# Mutations in a minibinder against a DUF5680 domain-containing protein

The target is a DUF5680 domain-containing protein from Betaproteobacteria.

Target sequence (possibly one domain of the protein): MTLLASSEFARFLKAAKQATYAGQNDAASVAPLLPGSKQLEFAEGDFFYRDVYVGMCRFVGQEIVYLSGKPVWSMSYSGGLLPDTPQAAAKVIYAFLRTALRALPAAFPVRGPASFEVGSYRYVCQYSGCLGAFQGHEIISGTGFPVYELHFSGGLLA

Starting binder sequence: GLEGIEKMTFEEQKKRAEFLIKKAEKLVSQTTASDEEGLAELKALINEIHAQILYMGAEADSKESSELAAKLKKIVAEYRRLLAAYRAQ

Predicted starting complex, target first:
Amino acid sequence: MTLLASSEFARFLKAAKQATYAGQNDAASVAPLLPGSKQLEFAEGDFFYRDVYVGMCRFVGQEIVYLSGKPVWSMSYSGGLLPDTPQAAAKVIYAFLRTALRALPAAFPVRGPASFEVGSYRYVCQYSGCLGAFQGHEIISGTGFPVYELHFSGGLLA
Amino acid sequence: GLEGIEKMTFEEQKKRAEFLIKKAEKLVSQTTASDEEGLAELKALINEIHAQILYMGAEADSKESSELAAKLKKIVAEYRRLLAAYRAQ
């Protein structure tokens, strides 16, 4: 029995992402276990998802999926607004990011699609590997200015 | 300030961006590499224009937004040239 062969796992990941970071409200937010962090959770059946991160404009965090209480998959990430990006634009940039992340591909529901555009904003995501062992990055440009980056990696846990 | 950008119509955002760009173009022409205060003011104005254009871009991909972005890029290039000269002193 392999987790990666299960469309159930990929569907759960997509649902968890849409209920947490890609969602429009705080329904998934819980009191964090790590001081100074934010924590989002989602559960369905025997699967449980937790995302914990620190920072605001720049941030670092980790997603973990549990199956019947055992940690089975994770993704770590770091990124945020680029140094020259005005902080006053953070709200509009992250609103676009959330929209792009809701369009995540069913076969690799880790971040957003290979490309996604609204208005003059463009999201691109590149990765190597598979859901069991991957690394990648995503960037956003707005009106031809690079404004955001994030690097991520993860996969199955032993 | 910038807190009100999201309440503005696209036309209001465009007029504000045009005004700020004209102000920045004038400031670039008046600022020398030895003018630390002028460089700081220019940097702040660039950030303000950049944020305004980024809010406009969320509404639509328009020729007007692209033209304003091109003007900002020229202002940024002049700023970077002046800043490099300032640091070389």

All structures and binding outcomes described here come from computation, and none has been measured.

1. The variant N47→D/L54→A/D61→T is predicted to be strongly deleterious relative to the starting design. Before the change, L54 on the binder's second helix lies among target residues P86, A89, G142 and V147, and its backbone forms a hydrogen bond with target Y121. Binder N47 only grazes target P86, while D61, in a binder loop, rests against target G119 and S120. The variant cannot be placed reliably on the target, so its new contacts are unknown. Alanine would leave much of the leucine's nonpolar site empty, which is a plausible cause, although the other mutations may contribute. The starting design is kept.

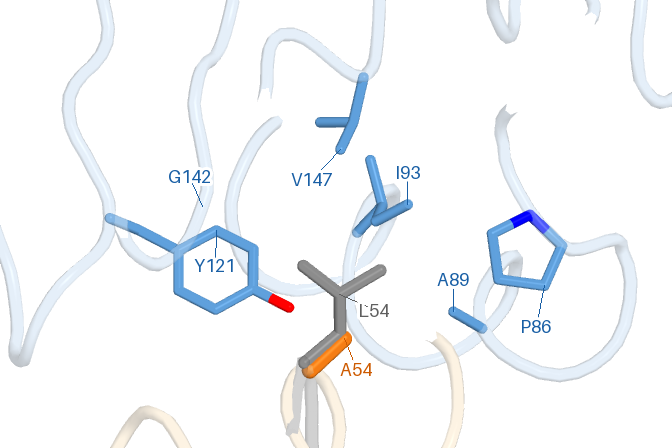
Binder L54→A, overlaid on the earlier design's pose, with the old side chain in gray, the new one in orange and target P86, A89, I93, Y121, G142 and V147 in blue. Dashes in these pictures mark polar contacts in a single prediction; only those that persist from model to model count as bonds in the text.

2. With L2→F, computed binding is essentially unchanged. This residue sits in a loop at the binder's N-terminus, and leucine and phenylalanine both lean against target A88. An alanine offers little surface, so the larger ring probably finds little more to cover. The mutation is not carried forward.

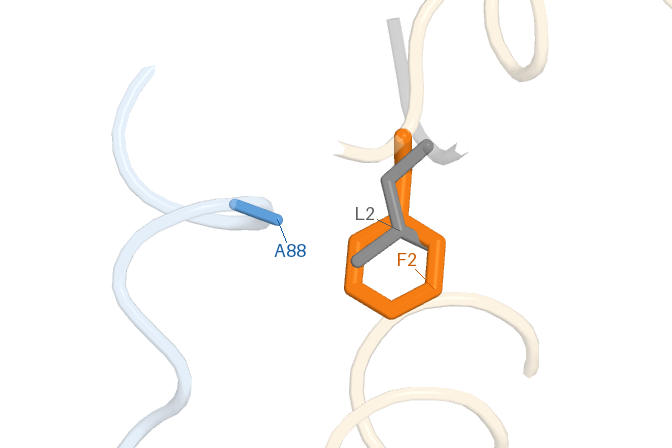
Binder L2→F beside target A88.

3. The single mutation L54→F sends computed binding sharply down. The original leucine fits between target P86, A89, G142 and V147, whereas no dependable arrangement of the complex emerges for phenylalanine. Because both side chains are hydrophobic, the result suggests that this site selects by size and shape. A broad, rigid ring may hold the helix away from the target and strain the backbone hydrogen bond to target Y121. Leucine stays.

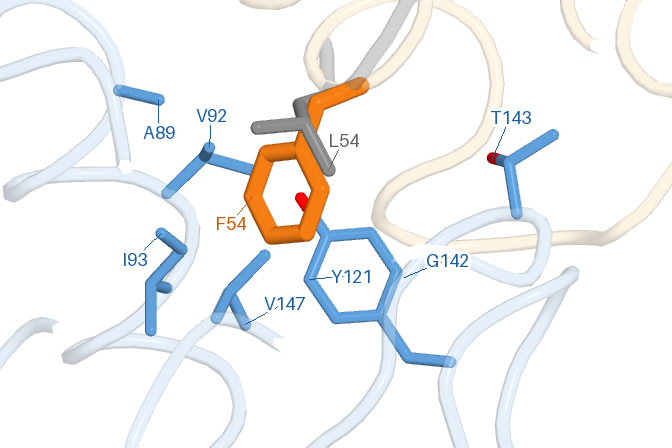
Binder L54→F, superimposed on the earlier design's pose, among target A89, V92, I93, Y121, G142, T143 and V147.

4. Combining L54→I/Y55→F/A58→L is predicted to be highly deleterious. All three positions lie on the second helix. In the starting design, next to the L54 site, binder Y55 touches target V92 and hydrogen-bonds to the backbone of target A88, and binder A58 meets target Y121. The variant's position on the target is uncertain, but each mutation has a possible cost. Isoleucine moves the branch point closer to the backbone, phenylalanine lacks tyrosine's hydrogen-bonding hydroxyl, and leucine needs more room than alanine. Their effects cannot be separated, and none is retained.

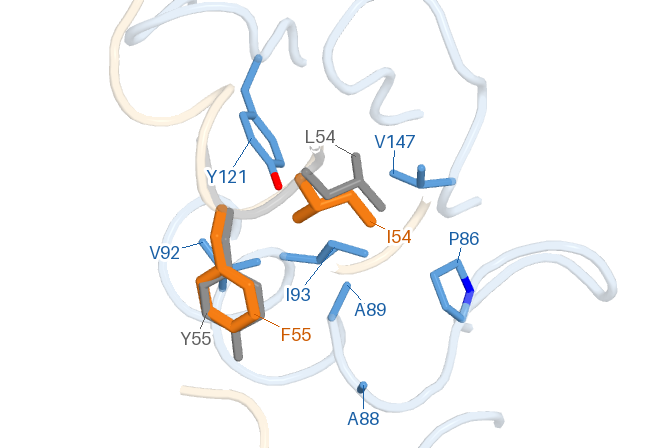
Binder L54→I and Y55→F, overlaid on the earlier design's pose, with target P86, A88, A89, V92, I93, Y121 and V147.

5. Computed binding goes down for Q13→W/K73→A/A85→K. Binder positions 13 and 85, on the first and third helices, make no lasting contact with the target before or after mutation. K73, on the third helix, lies against target F145, and alanine loses that contact. Lysine's methylene chain can cover an aromatic ring, so its removal is the most direct explanation, though it is not tested alone. Binder L2 picks up contacts with target A95, F96 and V118, yet these do not rescue the variant. The starting design remains the best design so far.

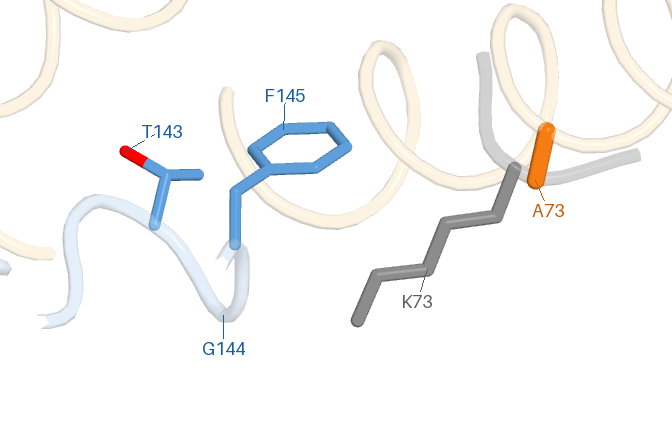
Binder K73→A near target T143, G144 and F145.

6. For H50→V/I53→T/A60→E, the predicted effect is severely deleterious. On the starting binder's second helix, H50 contacts target P86 and F145, and I53 contacts target T143. In the following loop, A60 just brushes target G119 and S120. No trustworthy complex is obtained for the variant. Valine may be too short to span the proline and phenylalanine, threonine offers less nonpolar surface than isoleucine, and both are relatively poor helix formers. Glutamate also adds charge at the edge of the interface. Any of these could matter, and the set is discarded.

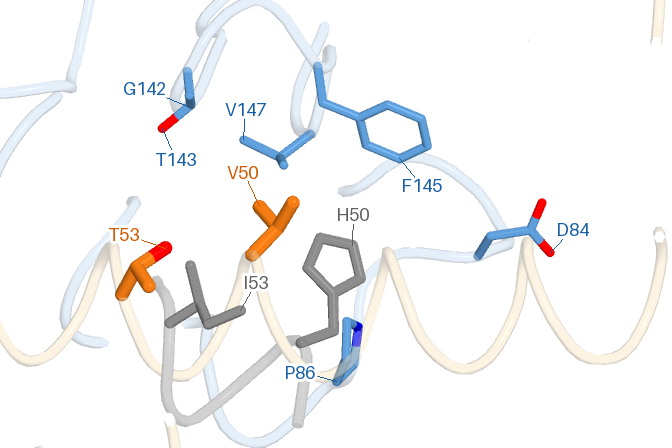
Binder H50→V and I53→T with target D84, P86, G142, T143, F145 and V147.

7. A60→S is predicted to be neutral. Like alanine, serine at this binder loop position makes only glancing contact with target G119 and S120. The added hydroxyl gains no evident partner on the target, consistent with a peripheral position where either small residue serves. The design keeps alanine.

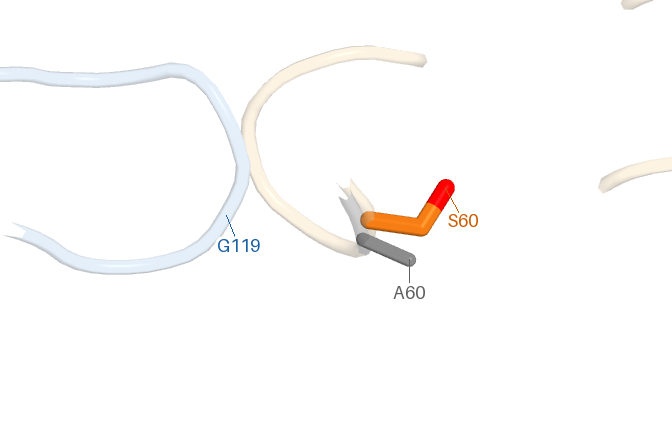
Binder A60→S next to target G119.

8. After G57→S, computed binding goes down. G57 lies on the second helix, where its backbone hydrogen-bonds to the backbone of target S120. Serine preserves this link, presses against target S120 and Y121, and adds a hydrogen bond to target T143. Elsewhere, however, binder A69 loses contact with target F145. One reading is that even a small side chain at this close approach shifts the binder enough to loosen its third helix from the target. Added local contacts need not improve the interface as a whole, and glycine is retained.

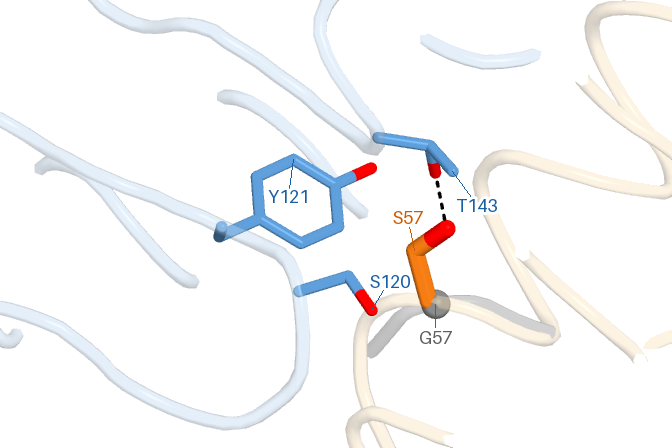
Binder G57→S with target S120, Y121 and T143.

9. At the same position, G57→L is predicted to be strongly deleterious. Glycine lets the binder's main chain reach that of target S120, while the leucine variant has no well-defined placement. Taken with the serine result, this suggests a steric limit, since the small side chain is costly and the larger one much more so. Glycine usually destabilizes a helix, but here its lack of a side chain appears to be worth that price. The starting design still stands.

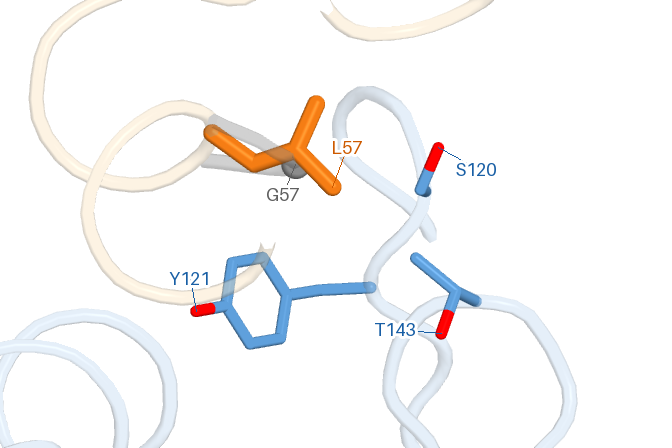
Binder G57→L with target S120, Y121 and T143.

10. L54→Y/D61→S/S65→Y brings a large fall in computed binding. The variant replaces the leucine enclosed by target P86, A89, G142 and V147, the loop aspartate beside target G119 and S120, and a third-helix serine that skims target T143. Its own contacts cannot be assigned with confidence. Phenylalanine alone is poorly tolerated at binder position 54, so tyrosine probably meets the same difficulty, with a polar hydroxyl to accommodate as well. The other mutations may add to the loss, and all three are dropped.

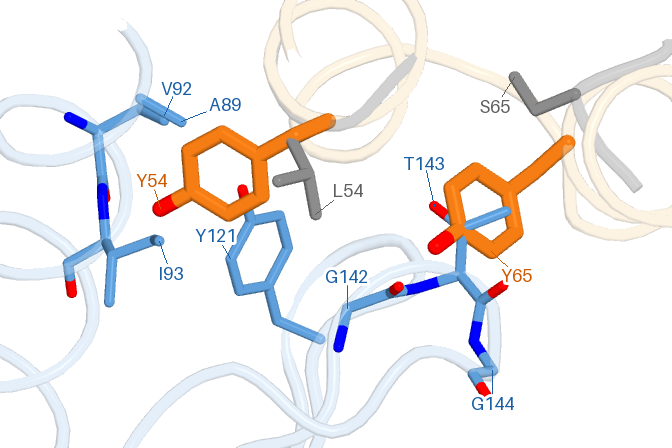
Binder L54→Y and S65→Y, superimposed on the earlier design's pose, with target A89, V92, I93, Y121, G142, T143 and G144.

11. On its own, A51→M is predicted to be highly deleterious. The methyl group of binder A51, on the second helix, sits against target P86. With methionine, the model finds no convincing way to dock the binder. The likely reason is that alanine already fills the space between the helix and the proline ring, so a longer side chain pushes the surfaces apart. Alanine is kept.

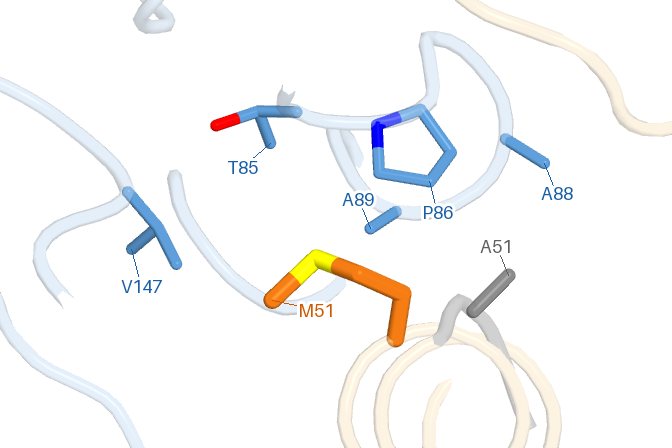
Binder A51→M among target T85, P86, A88, A89 and V147.

12. H50→M is predicted to be beneficial. Methionine at this second-helix position touches the same target residues as histidine, P86 and F145, so the identity of the partners does not explain the gain. The quality of the fit may do so: a flexible, nonpolar thioether can adapt to proline and phenylalanine rings without the cost of burying histidine's polar nitrogens. Valine is also nonpolar, but it is shorter and was tried only alongside other mutations. The H50→M variant becomes the best design so far.

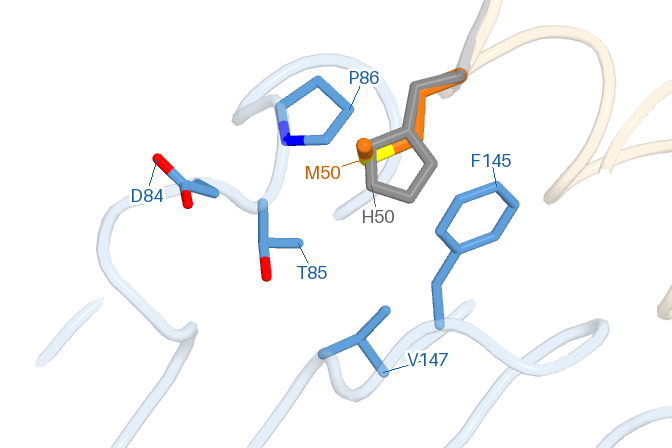
Binder H50→M with target D84, T85, P86, F145 and V147.

13. When L54→I/D61→N/L72→N is added to the M50 design, computed binding drops steeply. In the parent, binder L54 occupies its site around target A89 and V147, D61 adjoins target G119 and S120, and L72 on the third helix lies against target F145. The variant yields no reliable bound structure. Isoleucine may fit the leucine site poorly, as is also possible in variant 4, and asparagine would put a polar amide where a hydrocarbon met the aromatic ring. No single cause is isolated. The design carrying only H50→M goes forward.

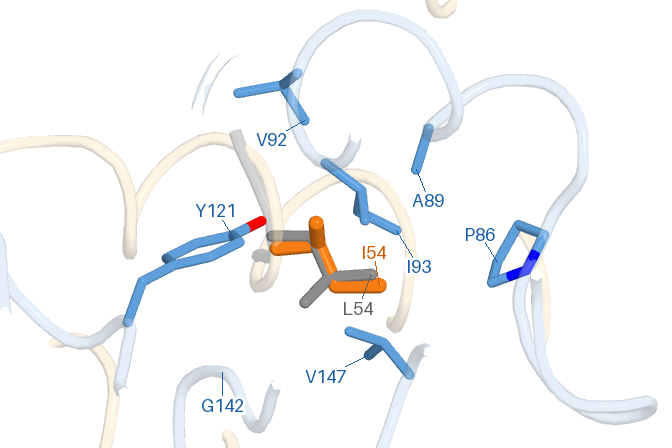
Binder L54→I among target P86, A89, V92, I93, Y121, G142 and V147.

14. With Q13→L/D61→K/S65→A, computed binding goes up relative to the M50 design. Binder residue 13 still has no persistent contact with the target, and residue 65 still only grazes target T143. Lysine at binder position 61 keeps the contact with target G119 but not that with S120. Elsewhere, binder N47 settles against target P86, and binder K73 gains a hydrogen bond to the backbone of target G144. Binder G57 gives up some hydrogen bonding to target S120, although their backbone-to-backbone link remains. These changes suggest a small reseating of the binder. Leucine and alanine may stabilize their helices, and lysine may suit the neighborhood of target E117 better than aspartate does, though no salt bridge to it appears. The credit belongs to the combination, which becomes the best design so far.

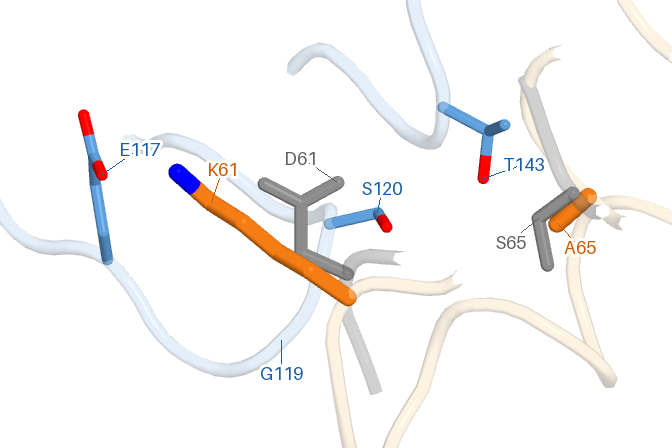
Binder D61→K and S65→A with target E117, G119, S120 and T143.

15. The mutation E6→D is predicted to be neutral. Glutamate in this loop near the binder's N-terminus forms a salt bridge with target K91. Aspartate preserves the bridge and also nestles against the lysine. The pairing appears to tolerate either length of acidic side chain, perhaps because lysine and the loop can both adjust. Glutamate is retained.

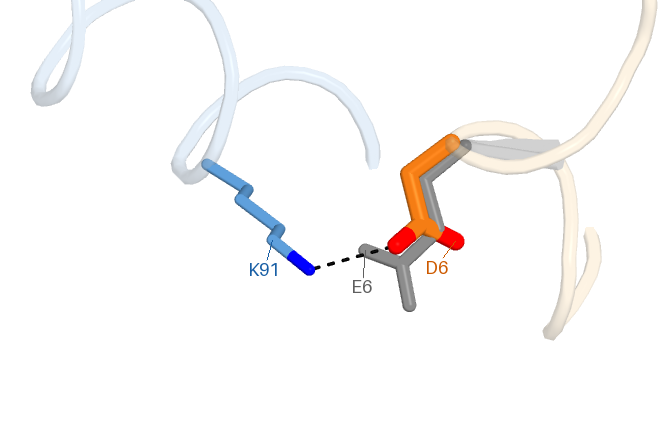
Binder E6→D beside target K91.

The best design overall is variant 14, which carries Q13→L/H50→M/D61→K/S65→A. Its computed binding is far better than that of the starting design, and its interface is predicted with confidence.

Final binder sequence: GLEGIEKMTFEELKKRAEFLIKKAEKLVSQTTASDEEGLAELKALINEIMAQILYMGAEAKSKEASELAAKLKKIVAEYRRLLAAYRAQ

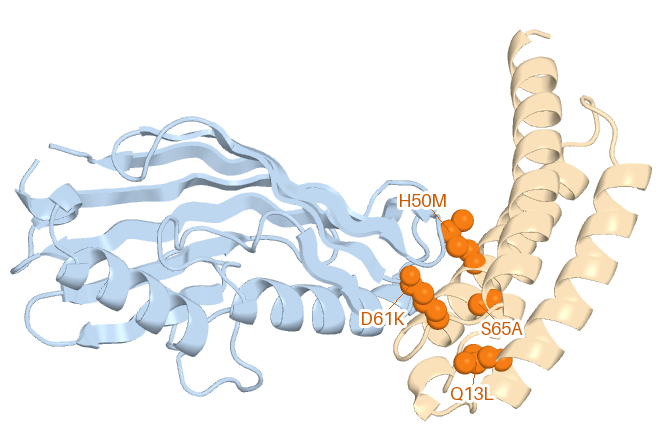
The whole final complex, with the target in pale blue, the binder in pale orange and the side chains that differ from the starting design as orange spheres.

Against this target, the predictions favor a closely fitted, largely nonpolar face on the binder's second helix. They prefer leucine at position 54, among target P86, A89, G142 and V147. Every variant that replaces it loses much of its computed binding, although only phenylalanine is tested alone. Methionine is favored over histidine at position 50, where it spans target P86 and F145. Small residues are preferred where the chains approach closely: alanine at 51 against target P86, and glycine at 57 against the backbone of target S120. Binder I53 and Y55 complete this face, the first meeting target T143 and the second touching target A89 and V92 while hydrogen-bonding to the A88 backbone. Neither is varied in isolation.

On the third helix, the modelled interface uses the nonpolar surfaces of binder A69, L72 and K73 to cover target F145, with K73 also bonding to the target G144 backbone. Salt bridges join binder E6 to target K91 and binder R80 to target D84. Binder L13, K61 and A65 are favored as a group, while the conservative changes tried at positions 2, 6 and 60 make little difference. The predictions argue against adding bulk at binder positions 51 and 57, against reshaping L54 and, less directly, against removing nonpolar surface from the residues that surround target F145.